Side-chain swaps in a nanobody against a bacterial virulence factor domain-containing protein

The target is a bacterial virulence factor domain-containing protein, or possibly one domain of it: MQEFLARISQRRAASRSGRLRGSGILTRYQILYWKTVPAQVKVFPESGRPLTRLMPDRFQAEIDRMAMEQGLAGTDDYLNQWQWTAKLERSGNPAQVLEALIQELEAEWNSRSSE

The starting nanobody, numbered sequentially rather than by an antibody scheme: QVQLQESGGGLVQAGGSLRLSCAASERSDRVKFTGWFRQGPGKEREFAAAIRLSDGSTYYADSVKGRFTISRDNDKNTVYLQMNSLKPDDTAVYYCAAMQLPYPELVRFSQFYDYWGQGTQVTVSS

Predicted starting complex, target first:
């Protein structure tokens, strides 16, 4: 788990530096994972409350499927798999960042299922 | 965006009762649970109770089971916490909060709640 979150943070930081040509606005964000499955995105405007969005329903279904298949449902091991990434940054206003993250996480997930 | 307002706090003698209310500014189909957390003097915020808004399923911390009852009135967008047999240890600021994640096993962890009220003080004297 820690290695996965560290790799996500490193990959996101590298991708961010290659894409910092836009508006010049940086928005902080976090992603909630259960194991390696993204569940929720949270973005932090410079002022005001965080914006949150659940990943589409198929991600909930995958978490449920994996938890049942691995015998984790109702155990401390299941609960321990819920982790937020460190706070990360990317260019764009909060709404743009939120939408872009969801789309990218879906695309990344779809490419994983084809391997 | 949903706003939450607690009411019903106050001063009560040990053994007494209070009913807290948590009114939401609007109905939101994205909110799956409303929960109550409390923070006593010098303590960390802790879970007390939660209710699933879709079916009324309830969840309680062991410290309040049998004494507290959480309920809902979906028509009024309001959740209630009936607190009976109050003890001095129940003295705290009580916060209501709303969670969008659909997983009941997460209701006891404050990090998964998206919207929070301002809190209402409950003081239980000996």

All structures and binding effects described here are computed predictions, not measurements.

What is the binding outcome of L106I, in the binder's CDR3 loop? A predicted reduction. L106 rests against target W82, whereas the isoleucine design has no reliable placement on the target. Branching closer to the backbone may fit this spot poorly, even at the same size. The starting nanobody remains the parent sequence, which only an improved design replaces.

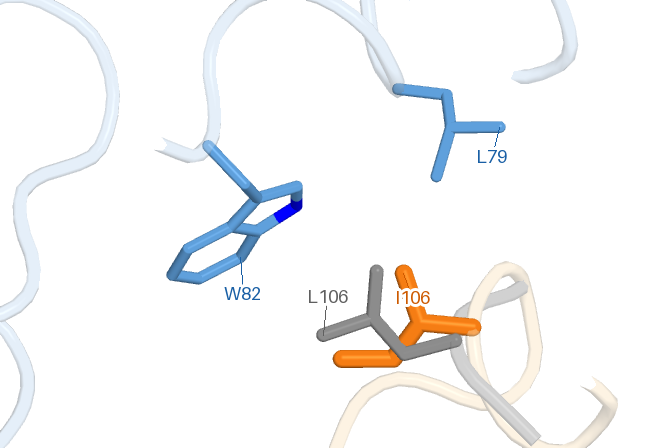
L106I beside target L79 and W82, with the old side chain gray, the new one orange and target residues blue. Dashes in these pictures mark polar contacts in a single prediction; only those that persist from model to model count as bonds in the text.

Are F109L and D114F, both in CDR3, worth making? Probably not; binding is predicted to fall. In the parent sequence, F109 leans on target L79, and D114 grazes target Q40 and T52. The new design's position is too uncertain to show whether shrinking one side chain or enlarging the other is responsible.

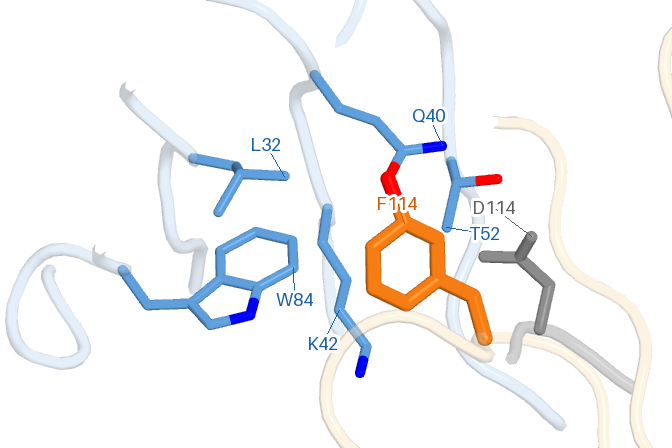
D114F with target L32, Q40, K42, T52 and W84.

How do R30S in CDR1 and Y115N in CDR3 affect binding? Favourably: predicted binding improves. R30 sits near target R53, positive beside positive, and serine removes that pairing without making a lasting contact. N115 forms a hydrogen bond to R49 in a target loop, where tyrosine had no regular partner. Nearby, binder Q100 gains contact with target L54, while binder L101 loses target Q40. Less repulsion or the new bond could explain the gain, and both swaps enter the parent sequence.

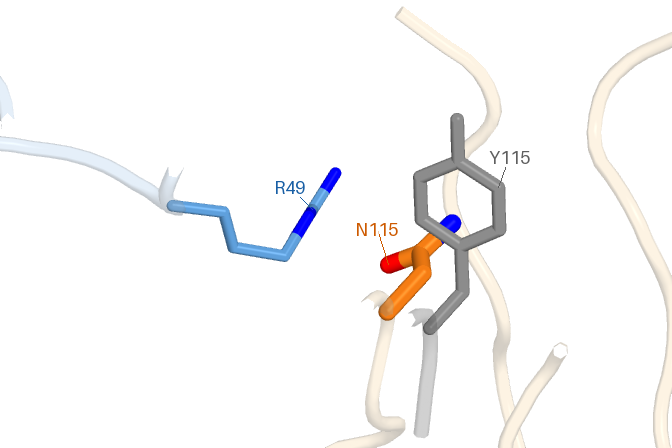
Y115N with target R49.

What comes of L106S with N115K in CDR3? A large predicted reduction, with no dependable bound arrangement. Serine gives up the hydrophobic bulk that meets target W82, and lysine puts a positive charge where asparagine bonds to the positive target R49. Either could be costly.

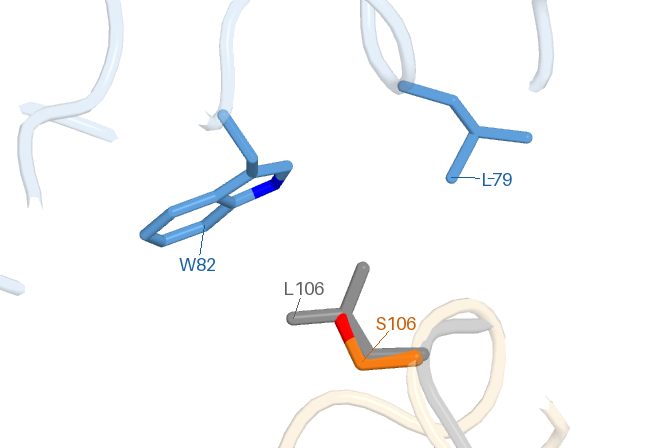
L106S near target L79 and W82, with the variant overlaid on the parent's pose.

Is it worth pairing Q100T with F112I in CDR3? Probably not; weaker binding is expected. Q100 bonds to target T52 and touches L54, while F112 lies against target L32 and W82, all on strands. The shorter, branched replacements may not reach these partners, though the design cannot be placed well enough to tell.

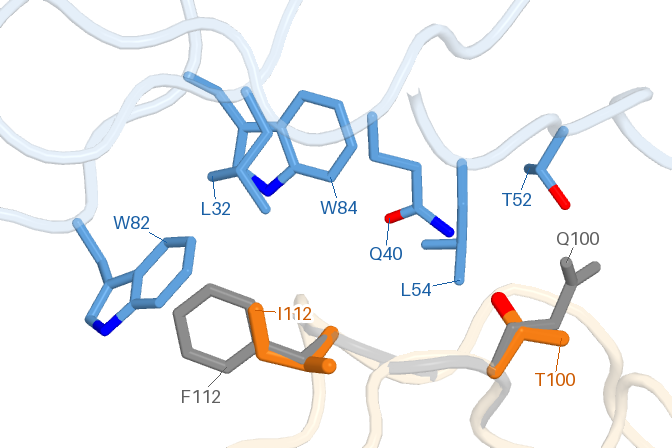
Q100T and F112I overlaid on the parent's pose, with target L32, Q40, T52, L54, W82 and W84.

What effect does Q100L have on its own? A very favourable one: modelled binding improves greatly. Leucine trades glutamine's hydrogen bond to target T52 for packing against it, and keeps the contact with L54. This suggests that the strand surface prefers a nonpolar partner of sufficient reach.

Other contacts shift too. Binder Y103 gains a hydrogen bond to target D64, binder Q111 meets target W84, and binder D114 forms a salt bridge with target K42. The hydrogen bonds from D114 to target T52 and from N115 to target R49 disappear. Q100L joins the parent sequence.

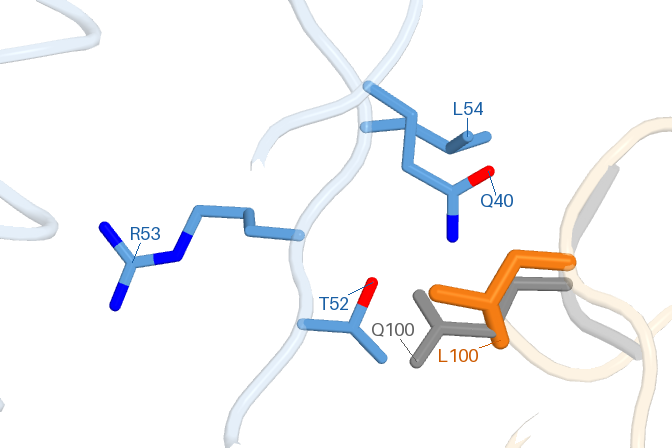
Q100L with target Q40, T52, R53 and L54.

What is the outcome of Y103W with D114N in CDR3? A predicted reduction. Tryptophan keeps tyrosine's contacts with target D64 and W82 and adds packing on the helical Q60 and I63. Asparagine hydrogen-bonds to target Q40 and T52 but, being neutral, loses the salt bridge to K42. The lost charge or the bulkier ring may be responsible; added contacts alone do not ensure a better design.

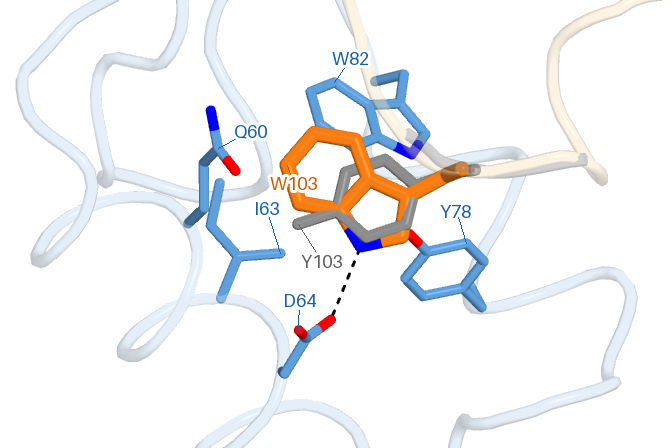
Y103W with target Q60, I63, D64, Y78 and W82.

Would F112Y be worthwhile? Probably not; binding is predicted to fall sharply. The ring still meets target L32 and W82, but binder P102 loses target Q60, binder Y103 loses its bond to target D64, and binder D114 switches its hydrogen bond from target Q40 to T52. The added hydroxyl may be hard to accommodate in this hydrophobic patch, nudging the rest of CDR3.

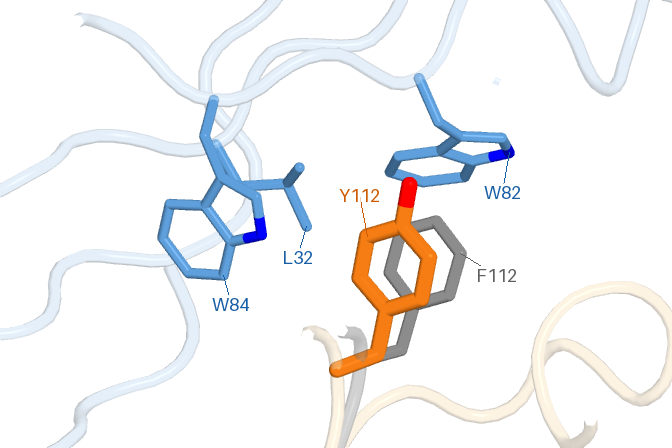
F112Y with target L32, W82 and W84.

And how does F112W affect binding? Very unfavourably, by prediction, and no convincing complex emerges. The larger ring system probably crowds the space beside target L32 and W82. Both aromatic alternatives fare badly, which points to a close fit around phenylalanine.

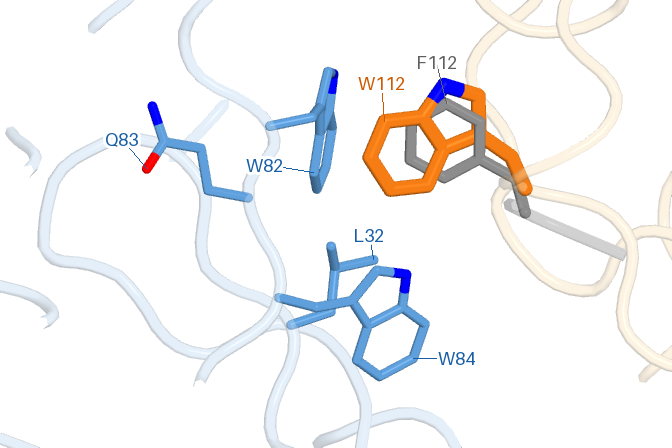
F112W with target L32, W82, Q83 and W84.

What happens with L101Y in CDR3? A large drop in predicted binding. L101 nestles against target L54 and W82, while the tyrosine design finds no clear way to sit. A long, rigid ring with a polar tip may be too much for this hydrophobic site.

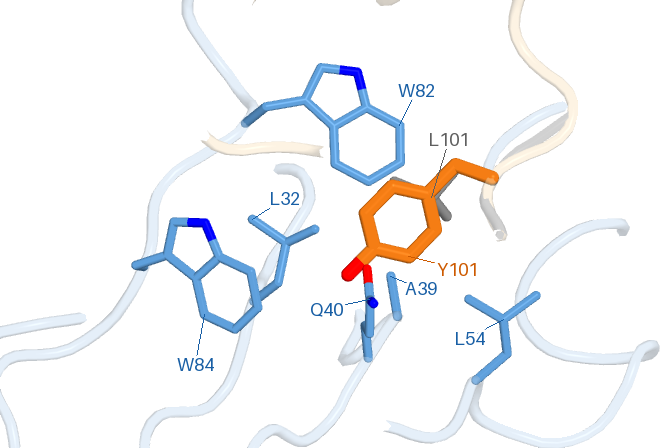
L101Y overlaid on the parent's pose, with target L32, A39, Q40, L54, W82 and W84.

Are the neighbouring CDR3 swaps Y103R and P104D worth it? Probably, yes. A gain in binding is predicted. Tyrosine offers a hydrogen bond to target D64 and packing on W82. Arginine keeps W82, forms a salt bridge with D64, lies against I63, and hydrogen-bonds to target Y78 and to both the side chain and backbone of Q60. Its long stem and charged tip seem well matched to this partly hydrophobic, partly acidic site.

Binder E105 also gains a hydrogen bond to target Y78. Position 104 has no lasting target contact before or after, but replacing proline could alter the loop, so the credit stays with the pair. Both enter the parent sequence.

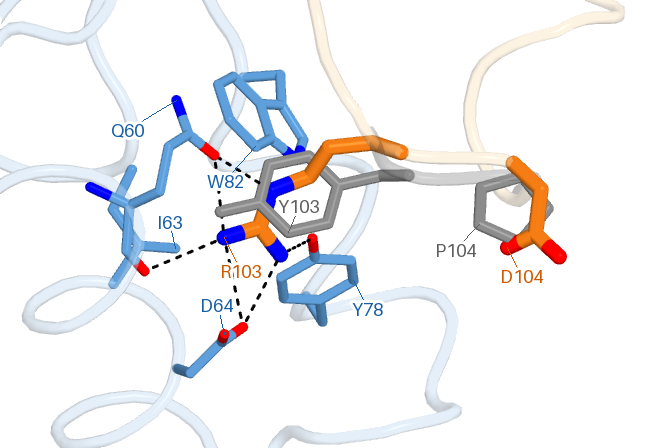
Y103R and P104D with target Q60, I63, D64, Y78 and W82.

How would you characterise T34V in CDR1 combined with L100A? Unfavourable: computed binding suffers. Neither residue at 34 engages the target steadily. Alanine only brushes target Q40 and L54, where leucine covers T52 and L54. Binder Q1 loses target L51 and binder D114 loses its salt bridge, although hydrogen bonds to target T52 and R49 return. Reduced packing at 100 is a plausible cause, but it is not isolated.

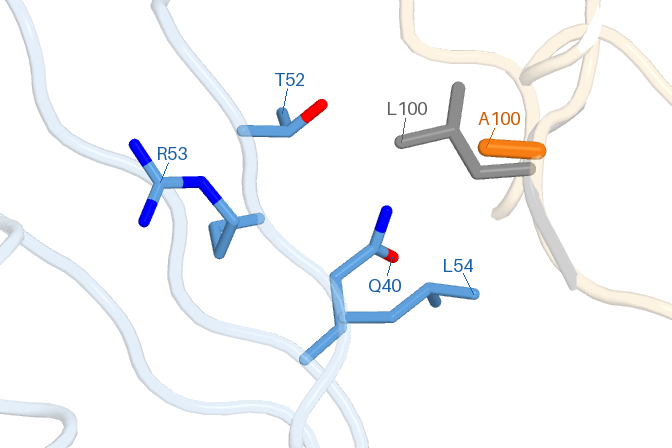
L100A with target Q40, T52, R53 and L54.

What is the outcome of L100V with L101T? A steep predicted reduction, leaving the binder's placement unresolved. Between them, the parent's leucines cover target L32, T52, L54 and W82. Shortening both and making one polar probably strips away much of that hydrophobic contact.

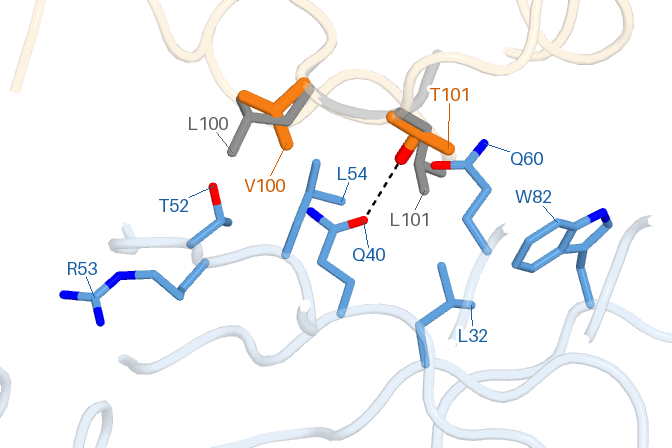
L101T and L100V with target L32, Q40, T52, R53, L54, Q60 and W82.

Is there a case for L100I with E105V in CDR3? Probably not; binding is expected to fall greatly, and no trustworthy complex is modelled. E105 lies along target Y78 and L79 and makes a hydrogen bond to Y78 that valine's side chain cannot supply. Isoleucine changes the shape offered to target T52 and L54. This design alone cannot separate the two effects.

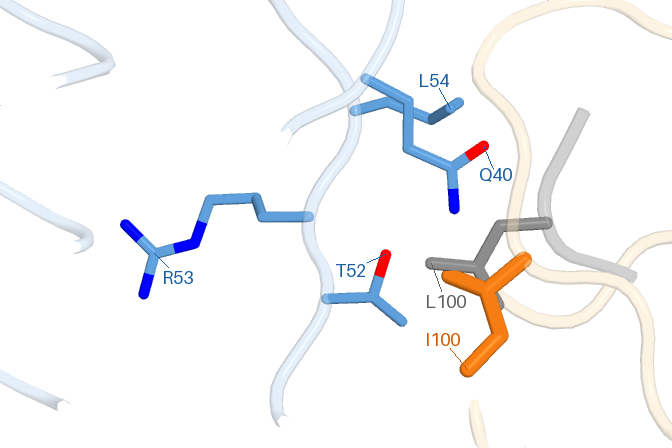
L100I overlaid on the parent's pose, with target Q40, T52, R53 and L54.

What effect do R103N and D114N have together? A strongly unfavourable one on predicted binding. N103 merely skims target Q60, D64, Y78 and W82, all of which arginine engages. N114 keeps target Q40 and T52 but loses K42. Binder E105 also loses its bond to target Y78 and its contact with L79, while binder Q1 gains a bond to the target T52 backbone. Removing both salt bridges, along with arginine's reach, likely explains the decline.

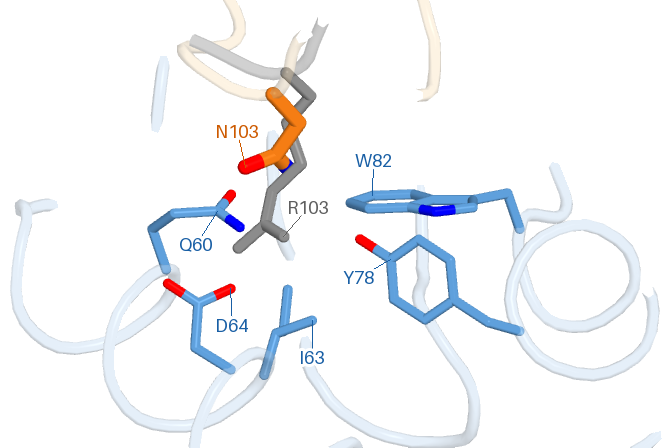
R103N with target Q60, I63, D64, Y78 and W82.

What results when L100I is paired with D114L? No meaningful shift in predicted binding, so the parent sequence stays. Isoleucine keeps target T52 and L54 and adds Q40 and R53. L114 still touches target T52 but gives up the Q40 hydrogen bond and K42 salt bridge. Nonpolar packing may offset those losses, so the bridge appears replaceable in this setting. The result also casts suspicion on E105V in the earlier pairing.

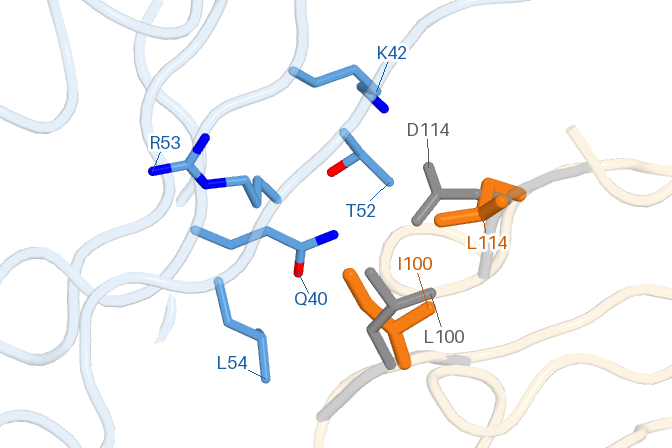
L100I and D114L with target Q40, K42, T52, R53 and L54.

Is V31I in CDR1 worth making? Not for binding; no change is expected. Neither side chain stays in contact with the target, so the extra carbon presumably has nothing to act on. The swap is not kept.

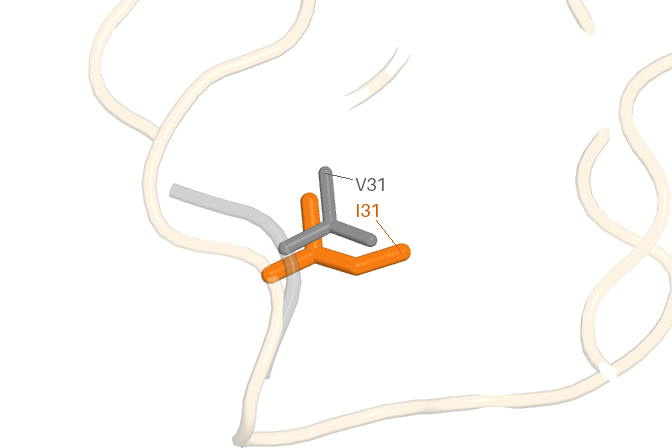
V31I, with no target residue near enough to draw.

How do Q111R and N115S in CDR3 affect binding? Unfavourably: modelled binding weakens. Q111 makes a backbone hydrogen bond with target W84, whereas arginine only glances off target L79, W82 and W84. Serine loses asparagine's faint contact with target R49 and P50. A side-chain swap may thus disturb a backbone bond, though either change could contribute.

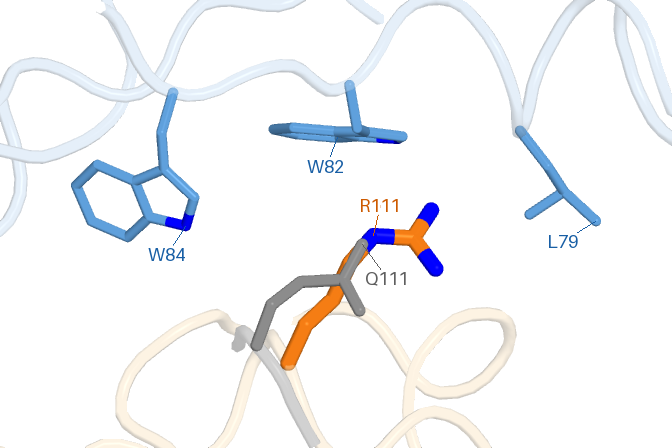
Q111R with target L79, W82 and W84.

The best design carries R30S, Q100L, Y103R, P104D and Y115N, has a confidently modelled interface, and is predicted to bind far better than the start: QVQLQESGGGLVQAGGSLRLSCAASERSDSVKFTGWFRQGPGKEREFAAAIRLSDGSTYYADSVKGRFTISRDNDKNTVYLQMNSLKPDDTAVYYCAAMLLPRDELVRFSQFYDNWGQGTQVTVSS

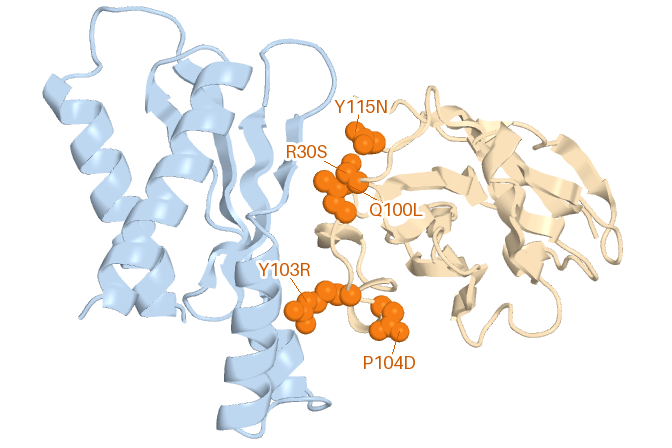
The whole final complex, with the target pale blue, the binder pale orange and side chains that differ from the start as orange spheres.

The predictions favour a binder whose CDR3 lays closely fitting hydrophobic side chains on the target's strands. That means leucine at 100 (or perhaps isoleucine) against target T52 and L54, and L101, L106 and F112 around target W82, with L101 and F112 also reaching L32. Toward the target's helices, they favour arginine at 103, introduced together with D104, to engage target D64, Q60 and Y78, and glutamate at 105 beside target Y78 and L79. Binder Q111 is worth keeping for the backbone bond with target W84. Aspartate at 114 suits target Q40 and K42, although leucine is tolerated there alongside L100I.

The same predictions argue against larger aromatic side chains at 101 or 112, isoleucine at 106 and, on the evidence of paired swaps, short side chains at 100, 101, 103 or 106, valine at 105 and asparagine at 114. More tentatively, they favour keeping the binder's positive charges away from target R49 and R53.